The target was a DUF4177 domain-containing protein from Leptolyngbyaceae, possibly a single domain of it: MGKGQRAQAMKWQYLEAYSSVKAGGKLGKNGYRVLTLNNQDYRLSEGLDFLGQQGWELTAVHSIDEAHGGELSRIRTLTYLYIFKRPLDE

The starting nanobody, numbered sequentially along its chain, was: QVQLVESGGGLVQAGGSLRLSCAASERTFNLFIVGWFRQAPGKEREFVAAIDLLLNKRDYADSVKGRFTISRDNNKNTISLQMNSLKPEDTAVYYCAAGARVRSTRRASGYDHWGQGTQVTVSS

Structure prediction before any mutation:
């Protein structure tokens, strides 16, 4: 009887992380997107893969800033908030 | 593969202090759950302390709470265990362990990578 009683809603833990654009670091290089985890920047795909391997599921992405001064051709999202969830361990 | 190297073990008198370090060169080590375990001769390996680096959460065995502090060095891929007020019963081989998928920080079986261990001996 005991272990089969999981009809209730699952409990979740959540993680917030910010994604931003960094300069390429070399002359002429375009910027690239990073995910900031534990005060360190990782290439976005690297950060997402690591979190996925730890069981975190991306559940939402929110644009934080949508405008960058003055120019319509320069309007783009510089910072995203990523929200992940994972089942809460017993 | 992540390779872990412990350092800082040695002989110390009761009431003294030691600082253990666990280092890795893997870039994602900063996101791991890192634990310290110890094993005295003839005894089972036991949990000492852990830090979840992604969530910045720490856990301690009751026997070491208030005496031991686990911490991260932001400038290095290093996790340290500061051990104060050492007692003879703290004598053991101390092992650093790390894992990316550890959901229970107190269980050794959840850790994928282990160091070789460093001896801590506390004399009376």
């Amino acid at each position: 009887m005991g272990k089969g009683q999981r009809a209730q809603a699952m409990k979740w833990q959540y993680l917030e992380a910010y994604s931003s654009v960094k300069a390429g670091g070399k002359l002429g290089k375009n910027g690239y997107r990073v995910l900031t985890l534990n005060n360190q920047d990782y290439r976005l795909s690297e950060g997402l893969d690591f979190l996925g391997q730890q069981g975190w599921e991306l559940t939402a992405v929110h644009s934080i800033d949508e405008a960058h001064g003055g120019e319509l051709s320069r309007i783009r999202t510089l910072t995203y908030l990523y929200i992940f969830k994972r089942p809460l361990d017993e | 593969q992540v390779q872990l190297v412990e350092s800082g073990g040695g002989l110390v008198q009761a009431g003294g202090s030691l600082r253990l370090s666990c280092a890795a060169s893997e870039r994602t080590f900063n996101l791991f759950i890192v634990g310290w375990f110890r094993q005295a001769p003839g005894k089972e390996r036991e949990f000492v302390a852990a830090i979840d680096l992604l969530l910045n959460k720490r856990d301690y065995a009751d026997s070491v709470k208030g005496r031991f502090t686990i911490s991260r060095d932001n400038n290095k891929n290093t996790i340290s265990l500061q051990m104060n007020s050492l007692k003879p019963e703290d004598t053991a081989v101390y092992y650093c362990a790390a894992g990316a998928r550890v959901r229970s920080t107190r269980r050794a079986s959840g850790y994928d990578h282990w160091g070789q261990g460093t001896q801590v001996t506390v004399s009376s």

All structures and binding outcomes were computational predictions, not measurements.

Candidate L53Q/D112E had higher predicted affinity than the starting design and became the incumbent. In CDR2, Leu53 had formed a backbone hydrogen bond to target Asn38, which Gln53 only grazed. CDR3 position 112 made no lasting contact with either side chain. Any benefit may have been indirect, as CDR1 gained a backbone hydrogen bond from Arg27 to target Tyr42 and packing of Asn30 against target Asn38.

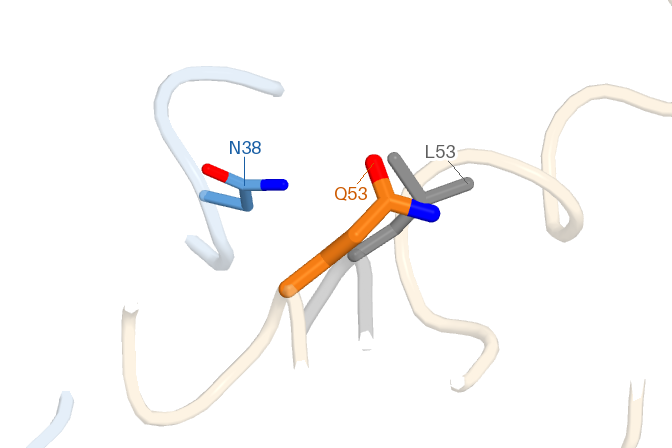
L53Q near target Asn38, with the old side chain gray, the new one orange and target residues blue. Here and below, any dashes link polar atoms that lie close in one sampled model; the text counts only contacts that most of the models share.

For R27K/D52N/L54Y, the model indicated severely impaired binding, and the incumbent was retained. No reliable pose emerged. Arg27 had hydrogen-bonded to target Asp41 and Tyr42, while in CDR2 Asp52 had skirted target Arg86 and Leu54 had packed against target Leu15 and Leu37. Lysine's shorter reach, the lost negative charge or tyrosine's bulk could each have contributed.

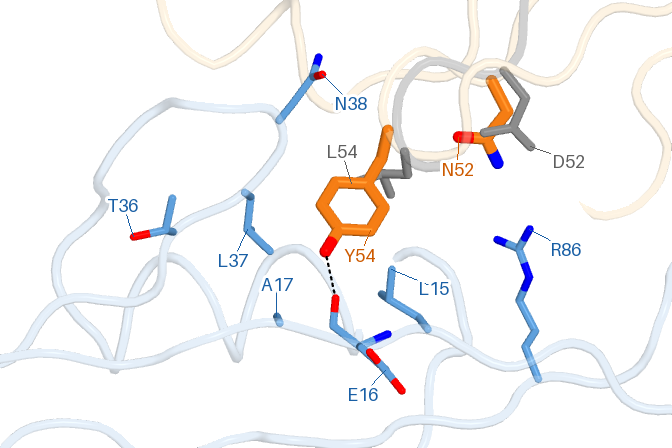
L54Y and D52N with target Leu15, Leu37, Asn38 and Arg86.

The replacements L31V/A100Y loosened the predicted grip on the target and were discarded. Leu31 in CDR1 had nestled against target Leu37, Tyr42 and Phe50; the shorter valine lost Tyr42, probably weakening this hydrophobic cluster. In CDR3, Tyr100 packed against target Gln54 as alanine had, gaining no partner for its added size.

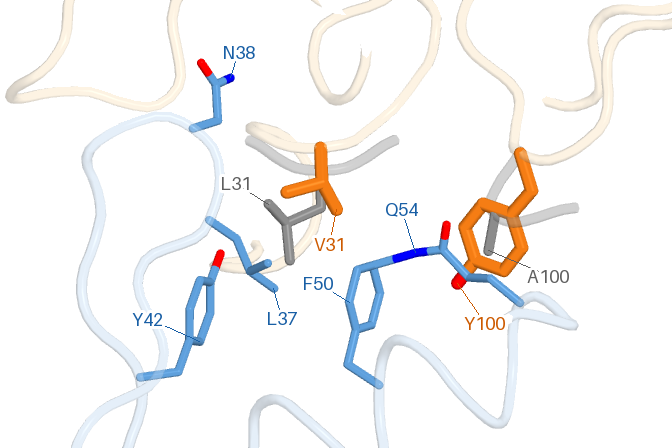
L31V and A100Y with target Leu37, Tyr42, Phe50 and Gln54.

The change F32Y/R101P brought a predicted improvement in binding and was carried forward. Tyr32 in CDR1 preserved the aromatic packing against target Phe50. Arg101 had only brushed target Gln54, Gly55 and Arg86, and proline made no lasting contact. Binder Asp52 gained a salt bridge to target Arg86, while binder Leu54 lost target Leu37. Removing a positive charge near that arginine, or stiffening CDR3, may have helped.

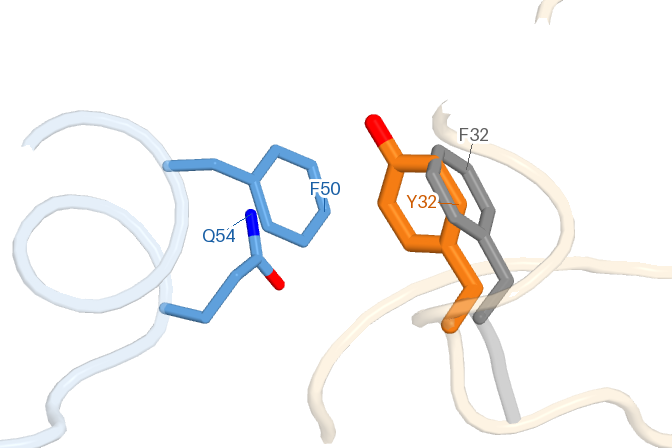
F32Y with target Phe50 and Gln54.

With L55D/R103E, the modelled complex seemed far more loosely bound, so the incumbent stood. The candidate could not be placed reliably. Leu55 in CDR2 had rested on target Gln13 and Trp56, where a carboxylate would be costly to bury. Arg103 in CDR3 had lain near target Asp89 and Glu90, which would be expected to repel glutamate.

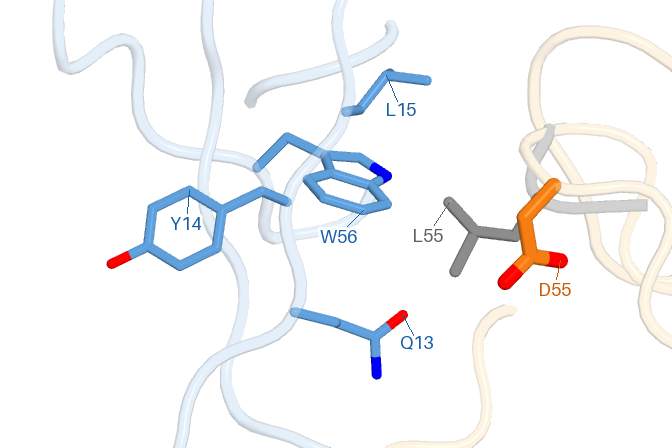
L55D, laid onto the earlier design's pose, with target Gln13, Leu15 and Trp56.

Under L31I/V102D/R103G, predicted affinity fell sharply, and the candidate was dropped. It had no dependable pose. Isoleucine, branched near the backbone like valine, may have fitted poorly against target Leu37, Tyr42 and Phe50. Val102 and Arg103 had both bordered target Asp89, so adding an acid and removing a base probably worsened the charge match.

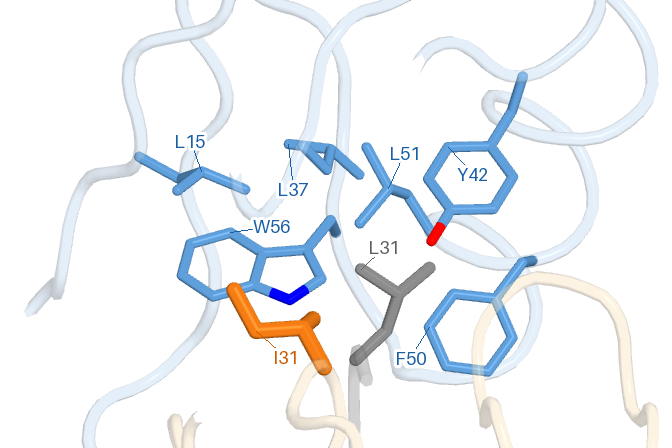
L31I with target Leu37, Tyr42 and Phe50.

Candidate R27K/Y32A/D52F had much lower predicted affinity than the incumbent and was rejected. No trustworthy pose was obtained. The replacements removed the ring that lay against target Phe50 and the acid paired with target Arg86, and altered the residue bonded to target Asp41 and Tyr42. Their separate costs were unresolved.

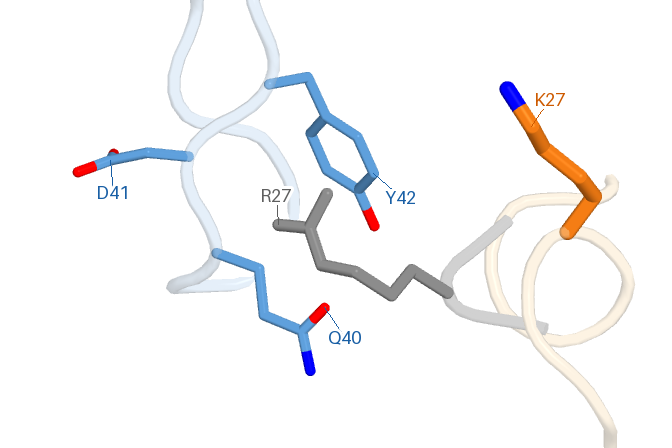
R27K, laid onto the earlier design's pose, with target Gln40, Asp41 and Tyr42.

For T105A/R106S, the model indicated essentially unaltered binding, and the incumbent remained. Neither CDR3 position engaged the target consistently before or after, which probably explained the tolerance.

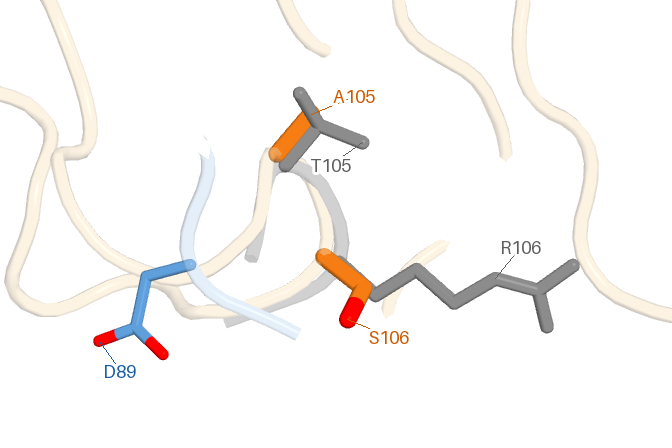
T105A and R106S with target Asp89.

The replacements L55F/A100S/V102T tightened the predicted grip and were adopted. Phe55 kept leucine's contacts with target Gln13 and Trp56 and also reached target Leu15. Ser100 added a hydrogen bond to its packing against target Gln54. Whereas Val102 had hardly met target Asp89, threonine bonded to it through both side chain and backbone, and packed against target Arg86. Broader nonpolar coverage and small hydroxyl-bearing residues apparently outweighed the loss of binder Asp52's salt bridge.

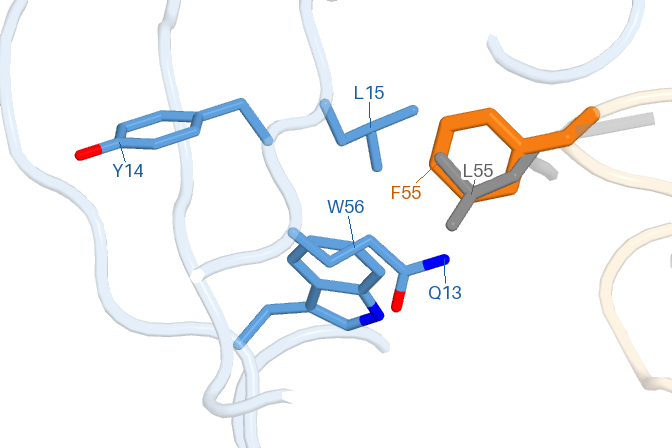
L55F with target Gln13, Leu15 and Trp56.

The change Y32M/D52T brought a steep predicted decline and was not kept. The pose could not be established. Flexible methionine may have been a poor substitute for a ring against target Phe50. Asp52 had by then only grazed target Gln13, so its contacts gave little reason for harm, although a role in shaping CDR2 remained possible.

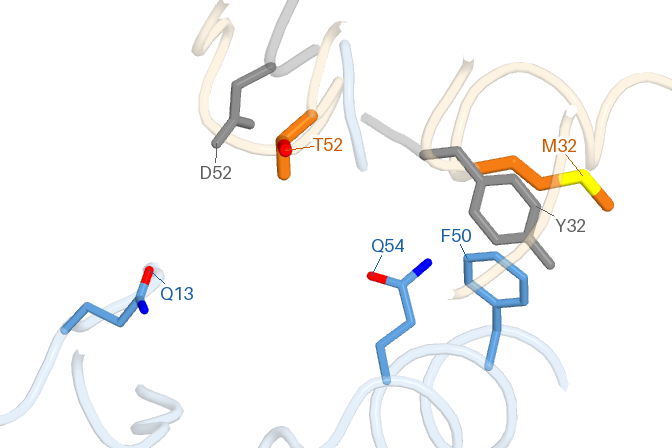
Y32M and D52T with target Gln13, Phe50 and Gln54.

With I33V/G110R, the modelled complex seemed more tightly bound, and this candidate became the incumbent. CDR1 position 33 stayed clear of the target. In CDR3, Gly110 had made no lasting contact, whereas arginine just reached target Asp89, possibly adding electrostatic attraction. Binder Thr102 gained packing against target Leu88 and rearranged its hydrogen bonds to Asp89.

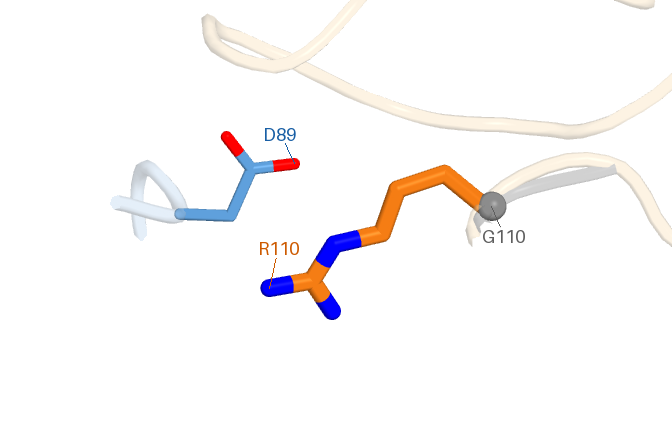
G110R with target Asp89.

Under N30T/S104K, predicted affinity fell, leaving the incumbent in place. Thr30 still hydrogen-bonded to target Asn38 but lacked asparagine's bond to target Tyr42 and its packing against target Asn38 and Gln40. In CDR3, Lys104 traded serine's bonds to target Asp89 for bonding to the backbone of target Glu90, and binder Arg103 also lost bonds to Asp89. Close polar fit seemed to matter more than extra positive charge.

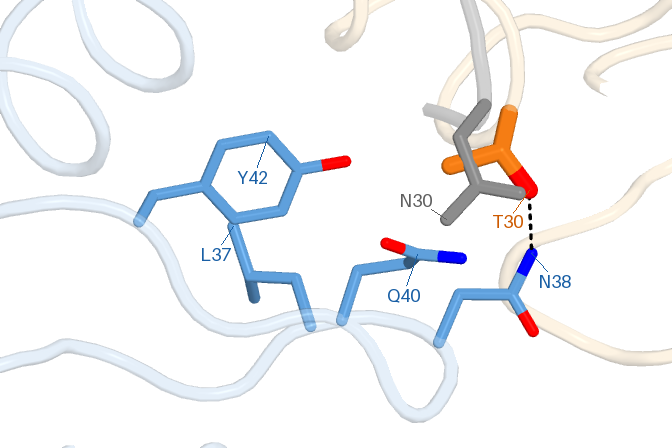
N30T with target Leu37, Asn38, Gln40 and Tyr42.

Candidate S100T/T102P had lower predicted affinity and was set aside. Thr100 reproduced serine's contacts with target Gln54 and Arg86, making proline the likelier cause. Lacking both a hydroxyl and a backbone NH, Pro102 packed against target Arg86 and Asp89 but made none of threonine's hydrogen bonds. Binder Arg103 lost bonds to Asp89 as well.

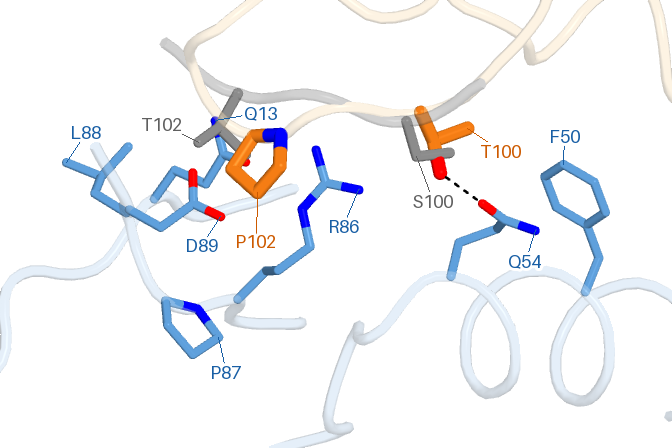
S100T and T102P with target Gln54, Arg86, Leu88 and Asp89.

For Y32I/E112D, the model indicated severely impaired binding, and the incumbent was retained. Ile32 still packed against target Phe50, while Asp112 lost glutamate's marginal contact with target Gln54. These local changes hardly explained so large a drop. Losing the ring may have shifted the interface, since binder Asn30 lost its bond to target Tyr42, and binder Arg103 and Ser104 lost bonds to target Asp89.

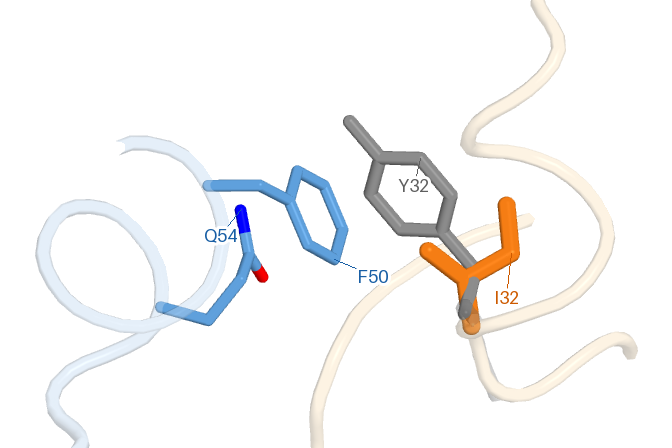
Y32I with target Phe50 and Gln54.

The replacements F55G/S100R/R110E greatly loosened the predicted grip and were discarded. No credible pose was found. Glycine removed the side chain covering target Gln13, Leu15 and Trp56. Arginine put bulk and positive charge where serine had bonded to target Gln54 and Arg86, and glutamate risked repelling target Asp89.

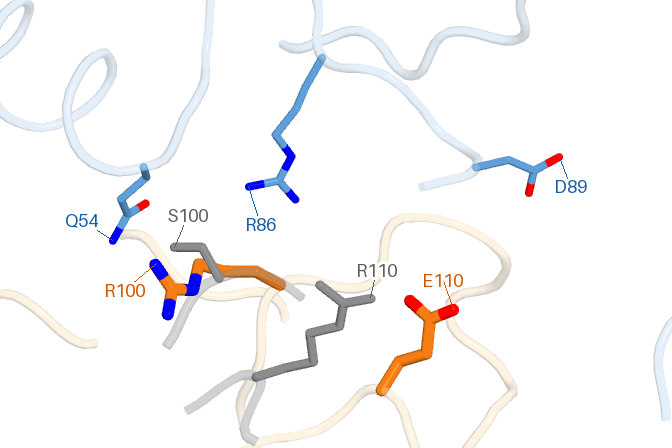
S100R and R110E with target Gln54, Arg86 and Asp89.

The change S100R/T102V brought a large predicted decline and was rejected. Arg100 bonded to the backbone of target Gln54 but lost the link to target Arg86. Val102, similar to threonine in shape, kept the packing against target Arg86 and Leu88 without the hydrogen bonds to target Asp89. Binder Arg103 also lost its salt bridge to target Glu90, suggesting a wider disturbance of CDR3.

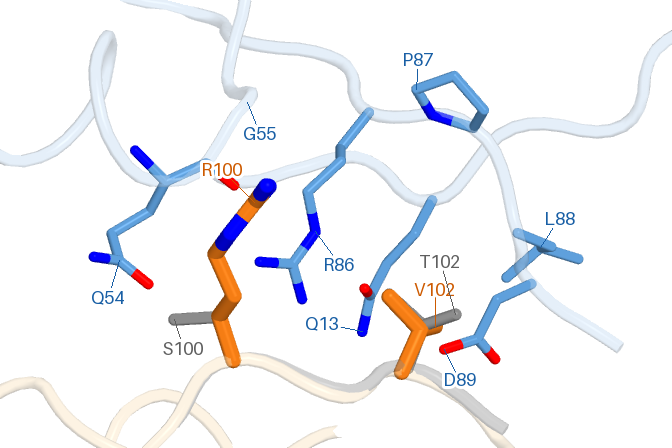
S100R and T102V with target Gln54, Arg86, Leu88 and Asp89.

The best design overall carried F32Y/I33V/L53Q/L55F/A100S/R101P/V102T/G110R/D112E. It was predicted to bind far better than the starting nanobody, with moderate confidence in the modelled interface: QVQLVESGGGLVQAGGSLRLSCAASERTFNLYVVGWFRQAPGKEREFVAAIDQLFNKRDYADSVKGRFTISRDNNKNTISLQMNSLKPEDTAVYYCAAGSPTRSTRRASRYEHWGQGTQVTVSS

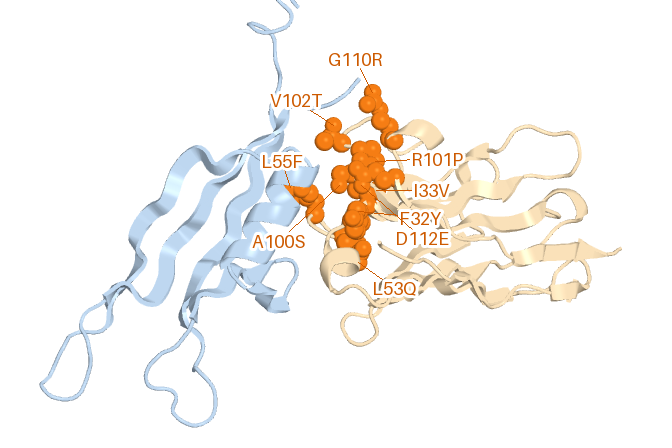
The final complex, with the target pale blue, the binder pale orange and side chains that differ from the start as orange spheres.

The predictions favored nonpolar packing flanked by closely fitted hydrogen bonds, although no replacement was tested alone. The preferred packing residues were binder Leu31 against target Leu37, Tyr42 and Phe50, an aromatic residue at binder position 32 beside Thr28 on target Phe50, and binder Phe55 over target Gln13, Leu15 and Trp56. Binder Arg27, Asn30 and framework Arg72 supplied hydrogen bonds along the target stretch from Asn38 to Tyr42.

In CDR3, the predictions favored small hydroxyl-bearing residues: Ser100 at target Gln54, and Thr102 and Ser104 at target Asp89. Backbone bonds from binder Ser100 and Pro101 held target Arg86, while binder Arg103, Arg107 and Arg110 suited the acidic Asp89 and Glu90 of the target, despite Arg103 lying close to target Lys11. The predictions disfavored candidates that placed acids near this acidic loop, or that had valine or isoleucine at binder position 31, no ring at 32, a replacement for Asp52, aspartate or glycine at 55, a bulky residue at 100, or lost hydrogen bonding at 102.